Fitting an antibody to a Streptomyces carrier domain

A protein surface that mixes charged side chains, nonpolar patches and exposed backbone poses a chemical problem: a binder must cover the nonpolar parts while compensating the polar groups for the water they lose. The helices and loops of this site, on a carrier domain-containing protein from Streptomyces, presented such a mixture to an antibody Fv. All structures, and all gains, losses and ties, were computed rather than measured.

Target sequence: MTTATVNIEDLRALIAGALETEPDEVTDTAHFTDELEIDSLMLLEISTRIENAYGIPVDDVVISGVQTLAELHTFLTSRLGGEQSA

Starting antibody: VH: QVQLQESGPGLVKPSETLSVTCTVSGGSSSSSYYFLGWIRQPPGKGLEWIGSIGSSGYIRYNPSLKSRVTISVDTSKNQFSLKLSSVTAADTAVYYCARSDLRVNPSDDSSTLVPFAHWGQGTLVTVSS VL: DIQMTQSPSTLSASVGDSVTITCRASQSVSNFLAWYQQKPGKAPKLLIYKASNLESGVPSRFSGSGSGTEFTLTISSLQPDDFATYYCQQYLYTPFTFGQGTKLEIK

In silico complex, binder last:
């Protein structure tokens, strides 16, 4: 069974762009609030970019409570698993 | 498969409200993650994104038009509408509705949203006295 | 707002030529970049998404490349059907913004 995925490097670049930092600073396990200092306004901005890129509603990302790139990747992959175009 | 068709008056007087409706068929607004957008093109000029609404109902507007624009959806009629108030001759354009769609990249099986994969035919709205 | 600047604005070429159209973003849009073709009186048609992925049904003579701030659309071995206007569009940031267009004309 092939499950649709999100490209984690695209997601890293999206977050790094919002933080105005290099992609290698956004490690898979760096904690968004504690290590990357992402506040609620920045999380809203990141969530908006995620909706642009994947269609996942801003509120769903905010409510998910994910705190790392790896958790966000898992969350998005789960939500997109049944939503593939031909 | 998804089909979009714009409708509305072809002529609007200055200072009045321009209104265009997009009828969506061949797909369901509740069946996948997507957004519906309005894009306009003045005759002989380029494309300008006006705004969009996501499948959850979240709306975004181009800041340049935000004070004058309203986007709404009537899911019972599969309709998606644009109102632009206080129009001038500068608002004369072809108005397009468009829909995003999900694609899977065949090289790595990743999903991505394609912004405006499906377009209506457009409708010209002329603002004239 | 992200400015998208296309070059050239107008390009003259003959059937069989290869041409390249460039799109530059005022700040990085990663690879969230689409290309559209538009013929007179018609809606734009999606050609390329995610900078380099060919939309289904688009001929393989179309290709896209680039990331960050610099992107290209290349059309090899031009056919009569390819004379049209081409737009790039970034979709990482709202507002979504388009390049001003490149008109490809028959020489």
């Amino acid at each position: 069974m092939t499950t649709a995925t999100v490209n984690i490097e695209d997601l890293r670049a999206l977050i790094a762009g919002a933080l105005e930092t290099e992609p290698d600073e956004v490690t898979d396990t760096a904690h968004f609030t504690d290590e990357l200092e992402i506040d609620s306004l920045m999380l809203l901005e990141i969530s908006t970019r995620i909706e642009n890129a994947y269609g996942i509603p801003v509120d769903d990302v905010v409510i998910s409570g994910v705190q790392t790139l790896a958790e966000l990747h898992t969350f998005l992959t789960s939500r997109l698993g049944g939503e593939q175009s031909a | 498969q998804v089909q979009l068709q714009e409708s509305g008056p072809g002529l609007v007087k200055p200072s009045e409200t321009l209104s265009v409706t997009c009828t969506v068929s061949g797909g369901s607004s509740s069946s996948s993650y997507y957004f519906l957008g309005w894009i306009r093109q003045p005759p002989g000029k380029g494309l300008e994104w006006i705004g969009s609404i996501g499948s959850s109902g979240y709306i975004r507007y181009n800041p340049s038009l935000k004070s004058r624009v309203t986007i709404s959806v009537d899911t019972s009629k599969n309709q998606f509408s644009l109102k632009l108030s206080s129009v001038t001759a500068a608002d004369t354009a072809v108005y397009y509705c468009a829909r995003s769609d999900l694609r899977v990249n065949p090289s790595d099986d990743s999903s991505t949203l394609v912004p405006f994969a499906h377009w209506g035919q457009g409708t010209l709205v002329t603002v004239s006295s | 707002d992200i400015q998208m600047t296309q070059s050239p604005s107008t390009l003259s070429a003959s059937v069989g030529d290869s041409v390249t159209i460039t799109c530059r973003a005022s700040q990085s849009v990663s690879n969230f970049l689409a290309w559209y073709q538009q013929k007179p009186g018609k809606a734009p048609k999606l050609l390329i998404y995610k900078a380099s992925n060919l939309e289904s049904g688009v001929p393989s003579r179309f290709s896209g490349s680039g990331s960050g701030t610099e992107f290209t659309l290349t059309i090899s071995s031009l056919q009569p059907d390819d004379f049209a206007t081409y737009y790039c569009q970034q979709y990482l940031y709202t507002p979504f913004t388009f390049g001003q267009g490149t008109k490809l004309e028959i020489k």

HC and LC denote the antibody's heavy and light chains, each numbered sequentially. Every step was made on, and compared with, the parent sequence, meaning the best design up to that point.

The first step, HC R103Q in CDR-H3, left predicted affinity about the same. Neither arginine nor glutamine held a steady contact with the target, so removing the positive charge broke no evident interaction. The parent sequence was kept.

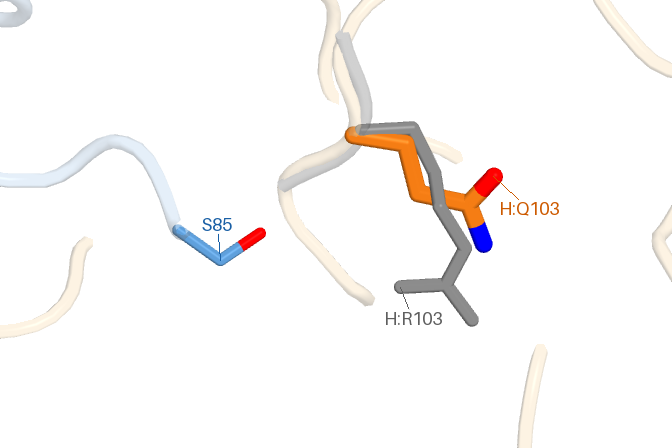
HC R103Q is shown near target S85, with the old side chain in gray, the new one in orange and the target in blue. These views use one predicted model apiece and draw its polar contacts as dashes; the text follows the consensus of the predictions, so the two can differ.

LC N31S, in CDR-L1, ranked better and was carried forward. Asparagine had hydrogen-bonded to target D10, whereas serine made no lasting contact in this model. However, neighboring LC F32 gained packing against target D10 and Y54, suggesting that the smaller side chain let the ring settle more closely.

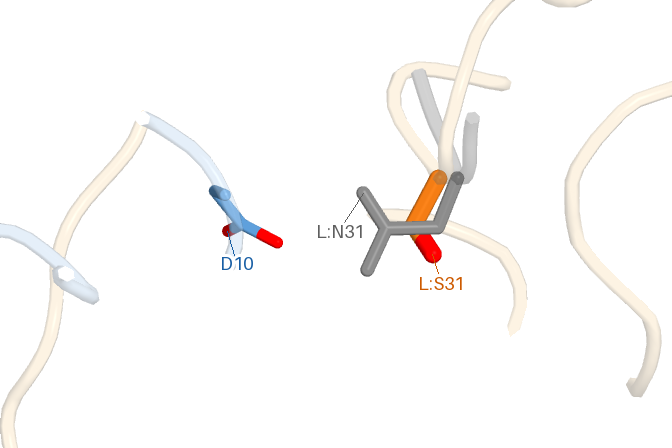
LC N31S is shown beside target D10.

Predicted affinity decreased with LC L92M in CDR-L3. Leucine had packed against target L14 and R49; methionine kept the L14 contact and a backbone hydrogen bond to target N52, but lost R49. Branched leucine probably filled this space better than a flexible, unbranched chain.

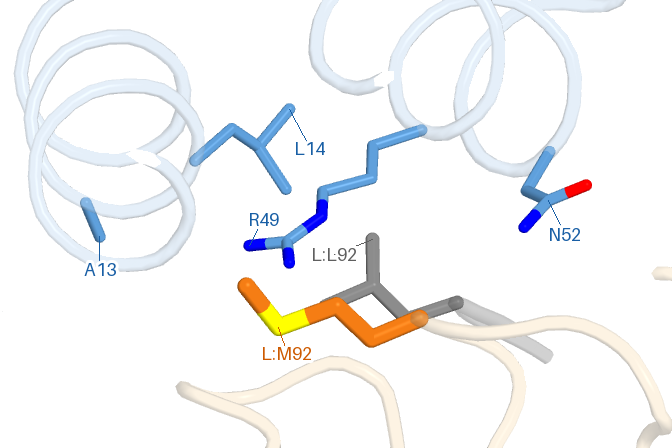
LC L92M is shown with target A13, L14, R49 and N52.

At the same position, LC L92E was strongly disfavored by the calculation. Glutamate formed a salt bridge with target R49 but gave up target L14, and LC F32 lost its packing against target D10 and Y54. The ion pair apparently could not repay the loss of nonpolar contact and the cost of partly burying a charge.

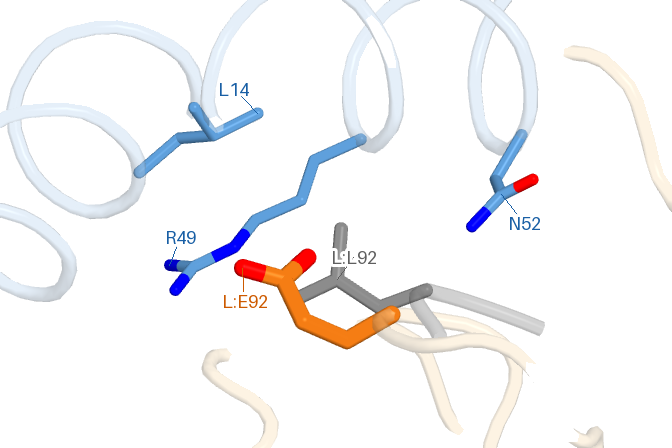
LC L92E is shown among target L14, R49 and N52.

The next step combined HC Y33Q in CDR-H1 with LC Y93L in CDR-L3 and scored far below the parent sequence. HC Y33 had covered target G55, I56, P57 and L80 and hydrogen-bonded to R79, while glutamine only grazed target Y54 and G55. LC L93 preserved the packing against target R49. The contacts pointed toward the HC mutation, although the pairing left its share uncertain.

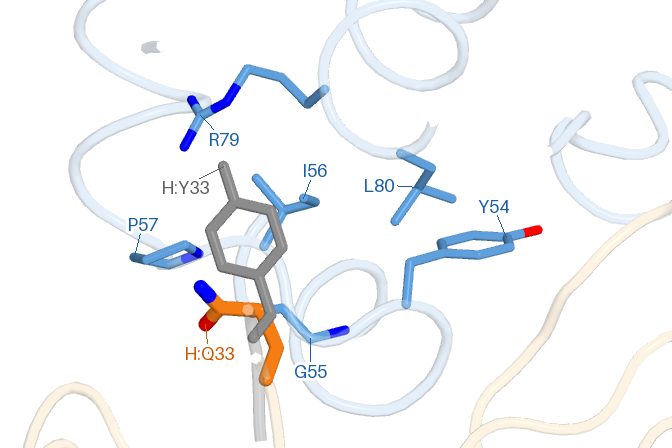
HC Y33Q is shown with target Y54, G55, I56, P57, R79 and L80.

HC S111A in CDR-H3 increased predicted affinity and joined the parent sequence. The hydrogen bond between its backbone and that of target T5 survived, while the serine hydroxyl's bond to T5 disappeared. No new contact explained the gain; alanine may have been cheaper to desolvate or better suited to the loop's shape.

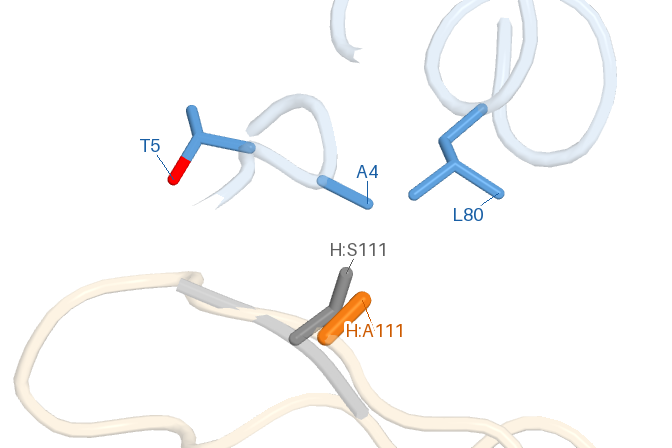
HC S111A is shown near target A4, T5 and L80.

Together, HC T112L in CDR-H3 and LC F32L in CDR-L1 ranked far worse. HC T112 had hydrogen-bonded to the backbone of target A53, and leucine replaced that bond with packing against target A53 and Y54. LC L32 only brushed target D10, where phenylalanine had lain against D10, A53 and Y54. Either loss could have been responsible.

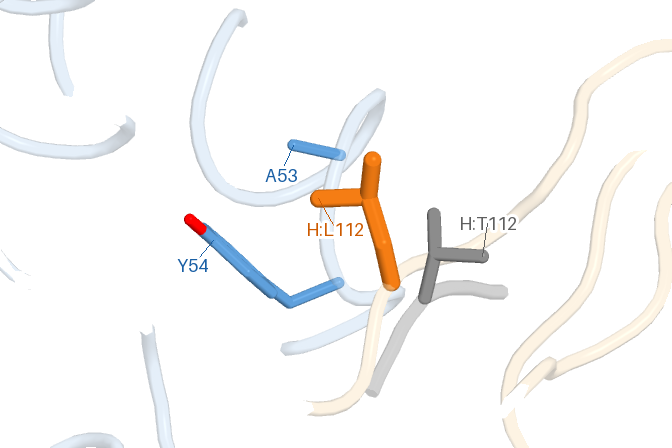
HC T112L is shown beside target A53 and Y54.

The calculation disfavored HC A111P. Proline packed against target V6 and L80, but alanine's backbone bond to target T5 was lost, as were the bonds from HC D109 to target T5 and HC T112 to target A53. Proline lacks an amide hydrogen and restricts the backbone, which plausibly upset the loop's pairing with the target.

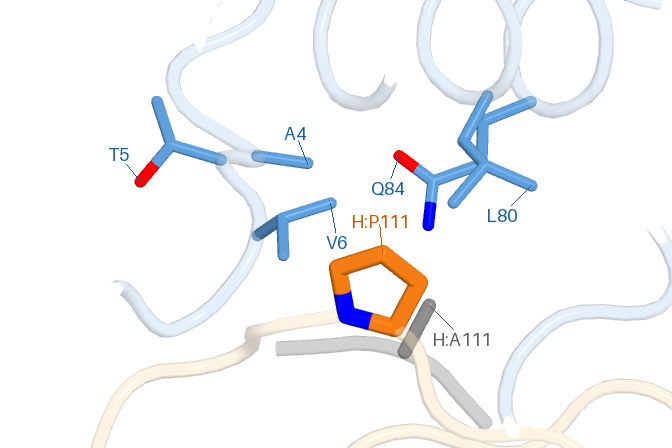
HC A111P is shown with target A4, T5, V6, L80 and Q84.

HC Y58L, in CDR-H2, scored about level with the parent sequence and was not adopted. Both side chains merely skimmed target E51, so the ring seemed to contribute little.

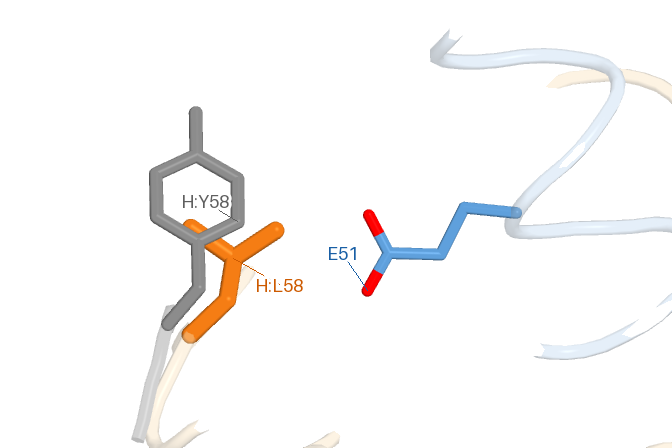
HC Y58L is shown near target E51.

With HC Y33L, the ranking was essentially unchanged, and tyrosine was retained. Leucine still packed against target G55 and I56, and it reached target E83 while losing the P57 contact and the R79 hydrogen bond. Nonpolar coverage of this target loop therefore appeared to matter more than the ring or its hydroxyl.

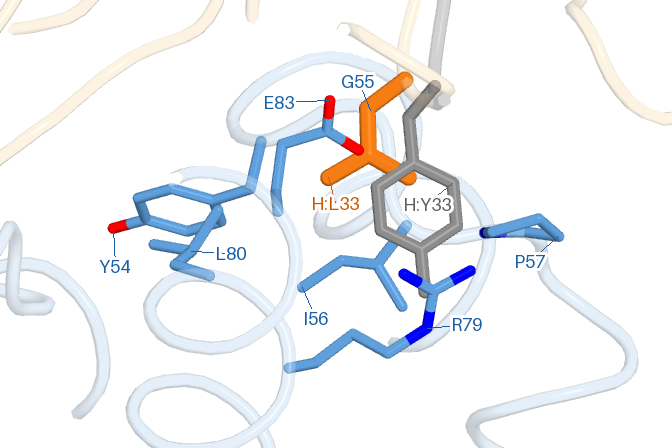
HC Y33L is shown with target residues including G55, I56, P57, R79 and E83.

Pairing HC S56G in CDR-H2 with HC T112P lowered predicted affinity. The serine had only lightly touched target E51 and P57, and glycine remained near P57. Proline packed against target Y54 and L80 but forfeited threonine's bond to the target A53 backbone. Added packing may have been a poor substitute for that bond, though glycine's flexibility could also have contributed.

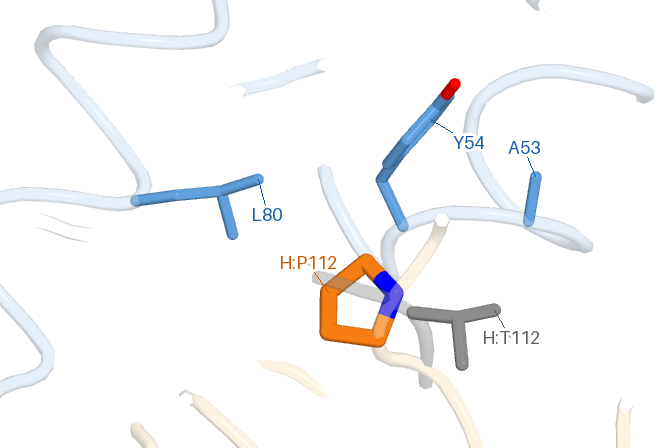
HC T112P is shown with target A53, Y54 and L80.

A step introducing HC S32G in CDR-H1 and LC F32M ranked worse. Glycine lost the hydrogen bonds that serine had made to target E83 through its backbone and side chain. Methionine kept contact with target A53 but not D10 or Y54, presumably because it lacked phenylalanine's broad face. The two effects could not be separated.

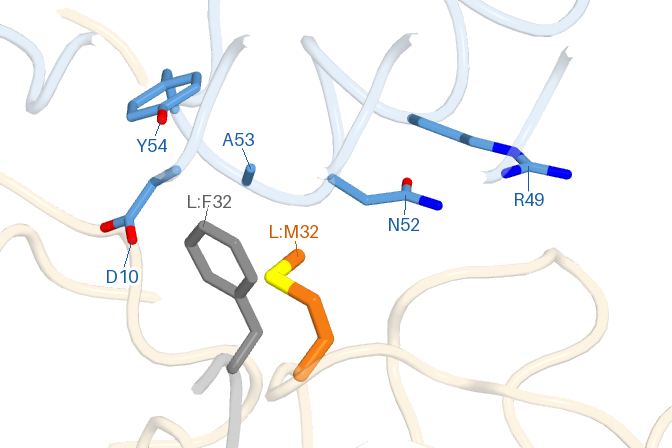
LC F32M is shown among target D10, R49, N52, A53 and Y54.

HC D108N, in CDR-H3, was neither favored nor disfavored, and the parent sequence stood. Aspartate and asparagine both made only glancing contact with target T5, suggesting that the charge was dispensable.

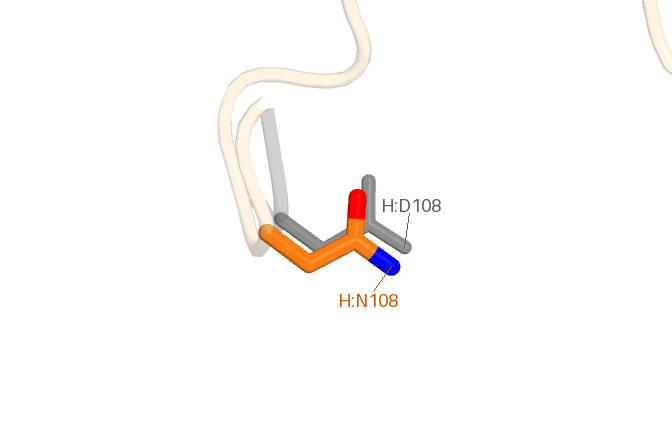
HC D108N is shown with no target residue close enough to be drawn.

HC D108E decreased predicted affinity sharply. Glutamate exchanged a marginal contact with target T5 for an equally marginal one with target N7, which did not explain so large an effect. Since asparagine had been tolerated, the extra length was a likelier cause than charge.

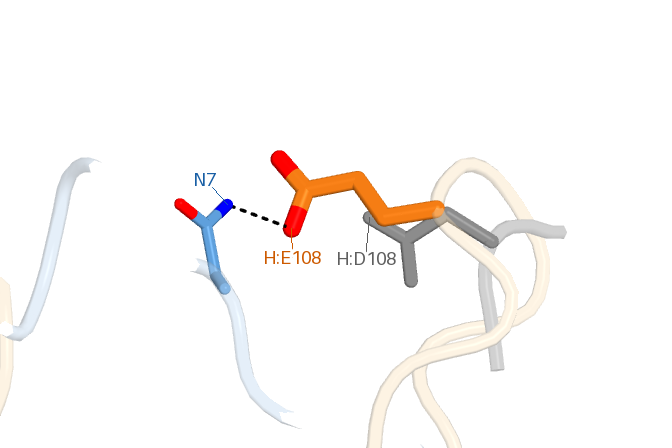
HC D108E is shown near target N7.

HC G54A in CDR-H2, combined with LC Y93G, scored above the parent sequence, and both mutations were carried forward. Alanine just reached target E51, while glycine gave up tyrosine's packing and hydrogen bond with target R49 and only grazed N52. Elsewhere, HC R60 traded a hydrogen bond to target N52 for a salt bridge with E51, and LC S30 gained a bond to the target D10 backbone and packing against A13. The antibody may have shifted into a better fit, but neither mutation could be credited alone.

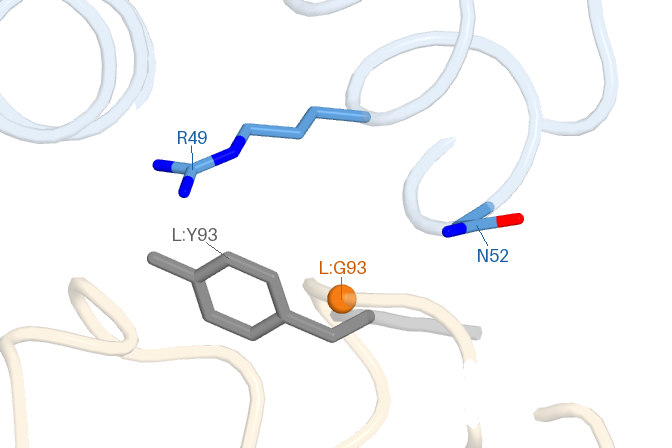
LC Y93G is shown beside target R49 and N52.

The combination of HC T112I and LC S31G ranked far worse. Isoleucine packed against target A53 and Y54 but had no hydroxyl for the A53 backbone. Glycine removed a hydrogen bond that LC S31 by then made to target D10, and the bond from LC S30 to that residue vanished too. Polar losses on either chain could have caused the decline.

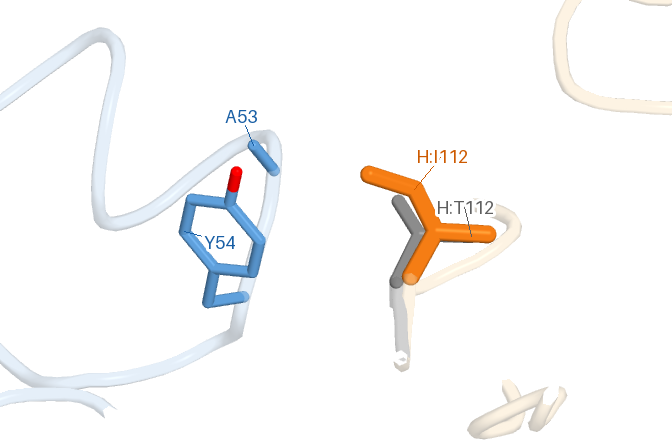
HC T112I is shown with target A53 and Y54.

LC Y91V, in CDR-L3, scored below the parent sequence. Tyrosine had only brushed target N52 and A53, and valine brushed N52 alone. Yet LC S31 lost its bond to target D10, LC F32 its packing against target Y54, and HC L113 its contact with target G55. The ring probably supported the surrounding loops.

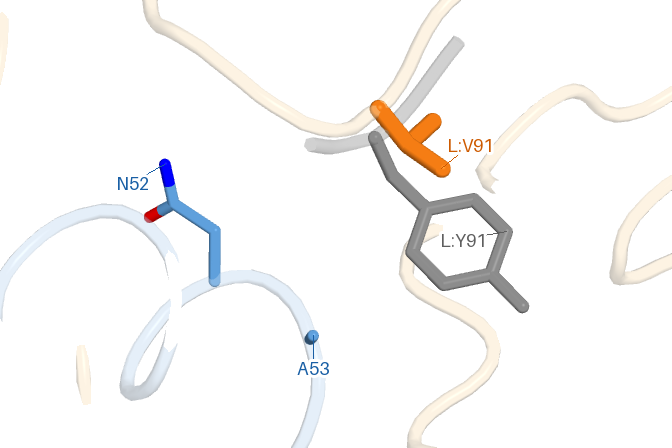
LC Y91V is shown near target N52 and A53.

The best design carried HC G54A, HC S111A, LC N31S and LC Y93G. It ranked far better than the starting antibody, and its interface was predicted with confidence.

Final antibody: VH: QVQLQESGPGLVKPSETLSVTCTVSGGSSSSSYYFLGWIRQPPGKGLEWIGSIASSGYIRYNPSLKSRVTISVDTSKNQFSLKLSSVTAADTAVYYCARSDLRVNPSDDSATLVPFAHWGQGTLVTVSS VL: DIQMTQSPSTLSASVGDSVTITCRASQSVSSFLAWYQQKPGKAPKLLIYKASNLESGVPSRFSGSGSGTEFTLTISSLQPDDFATYYCQQYLGTPFTFGQGTKLEIK

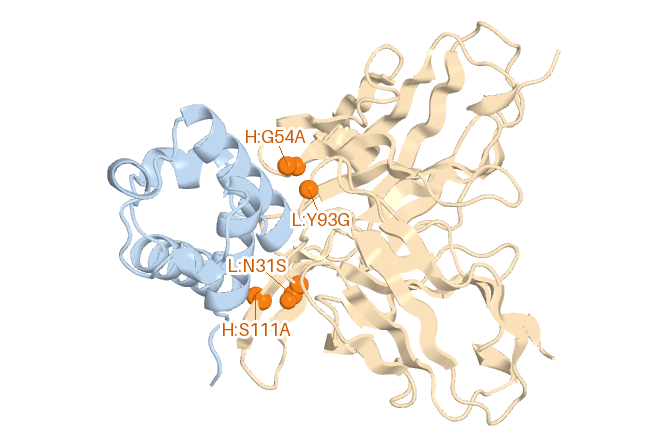
The final complex is shown with the target in pale blue, the antibody in pale orange and the side chains that differ from the start as orange spheres.

For this target, the predictions favored a CDR-H3 that paired with exposed backbone: HC D109 and a small HC A111 at target T5, and the HC T112 hydroxyl and HC L113 backbone at target A53. They favored leucine at LC 92 against target L14 and R49, and a sizable hydrophobic residue, tyrosine or leucine, at HC 33 over target G55 and I56. An aromatic LC F32 across target D10, A53 and Y54 also appeared preferable, although it and HC T112 were changed only in paired steps. Polar partners completed the modelled interface, with LC S31 and K50 at target D10, HC R60 at target E51, and HC S32 at target E83.

The predictions argued against proline at HC 111, glutamate at HC 108 or LC 92, and shrinking LC Y91 to valine. More generally, they favored preserving hydrogen bonds to the target backbone at A53 and the backbone pairing at T5 over trading them for extra nonpolar packing.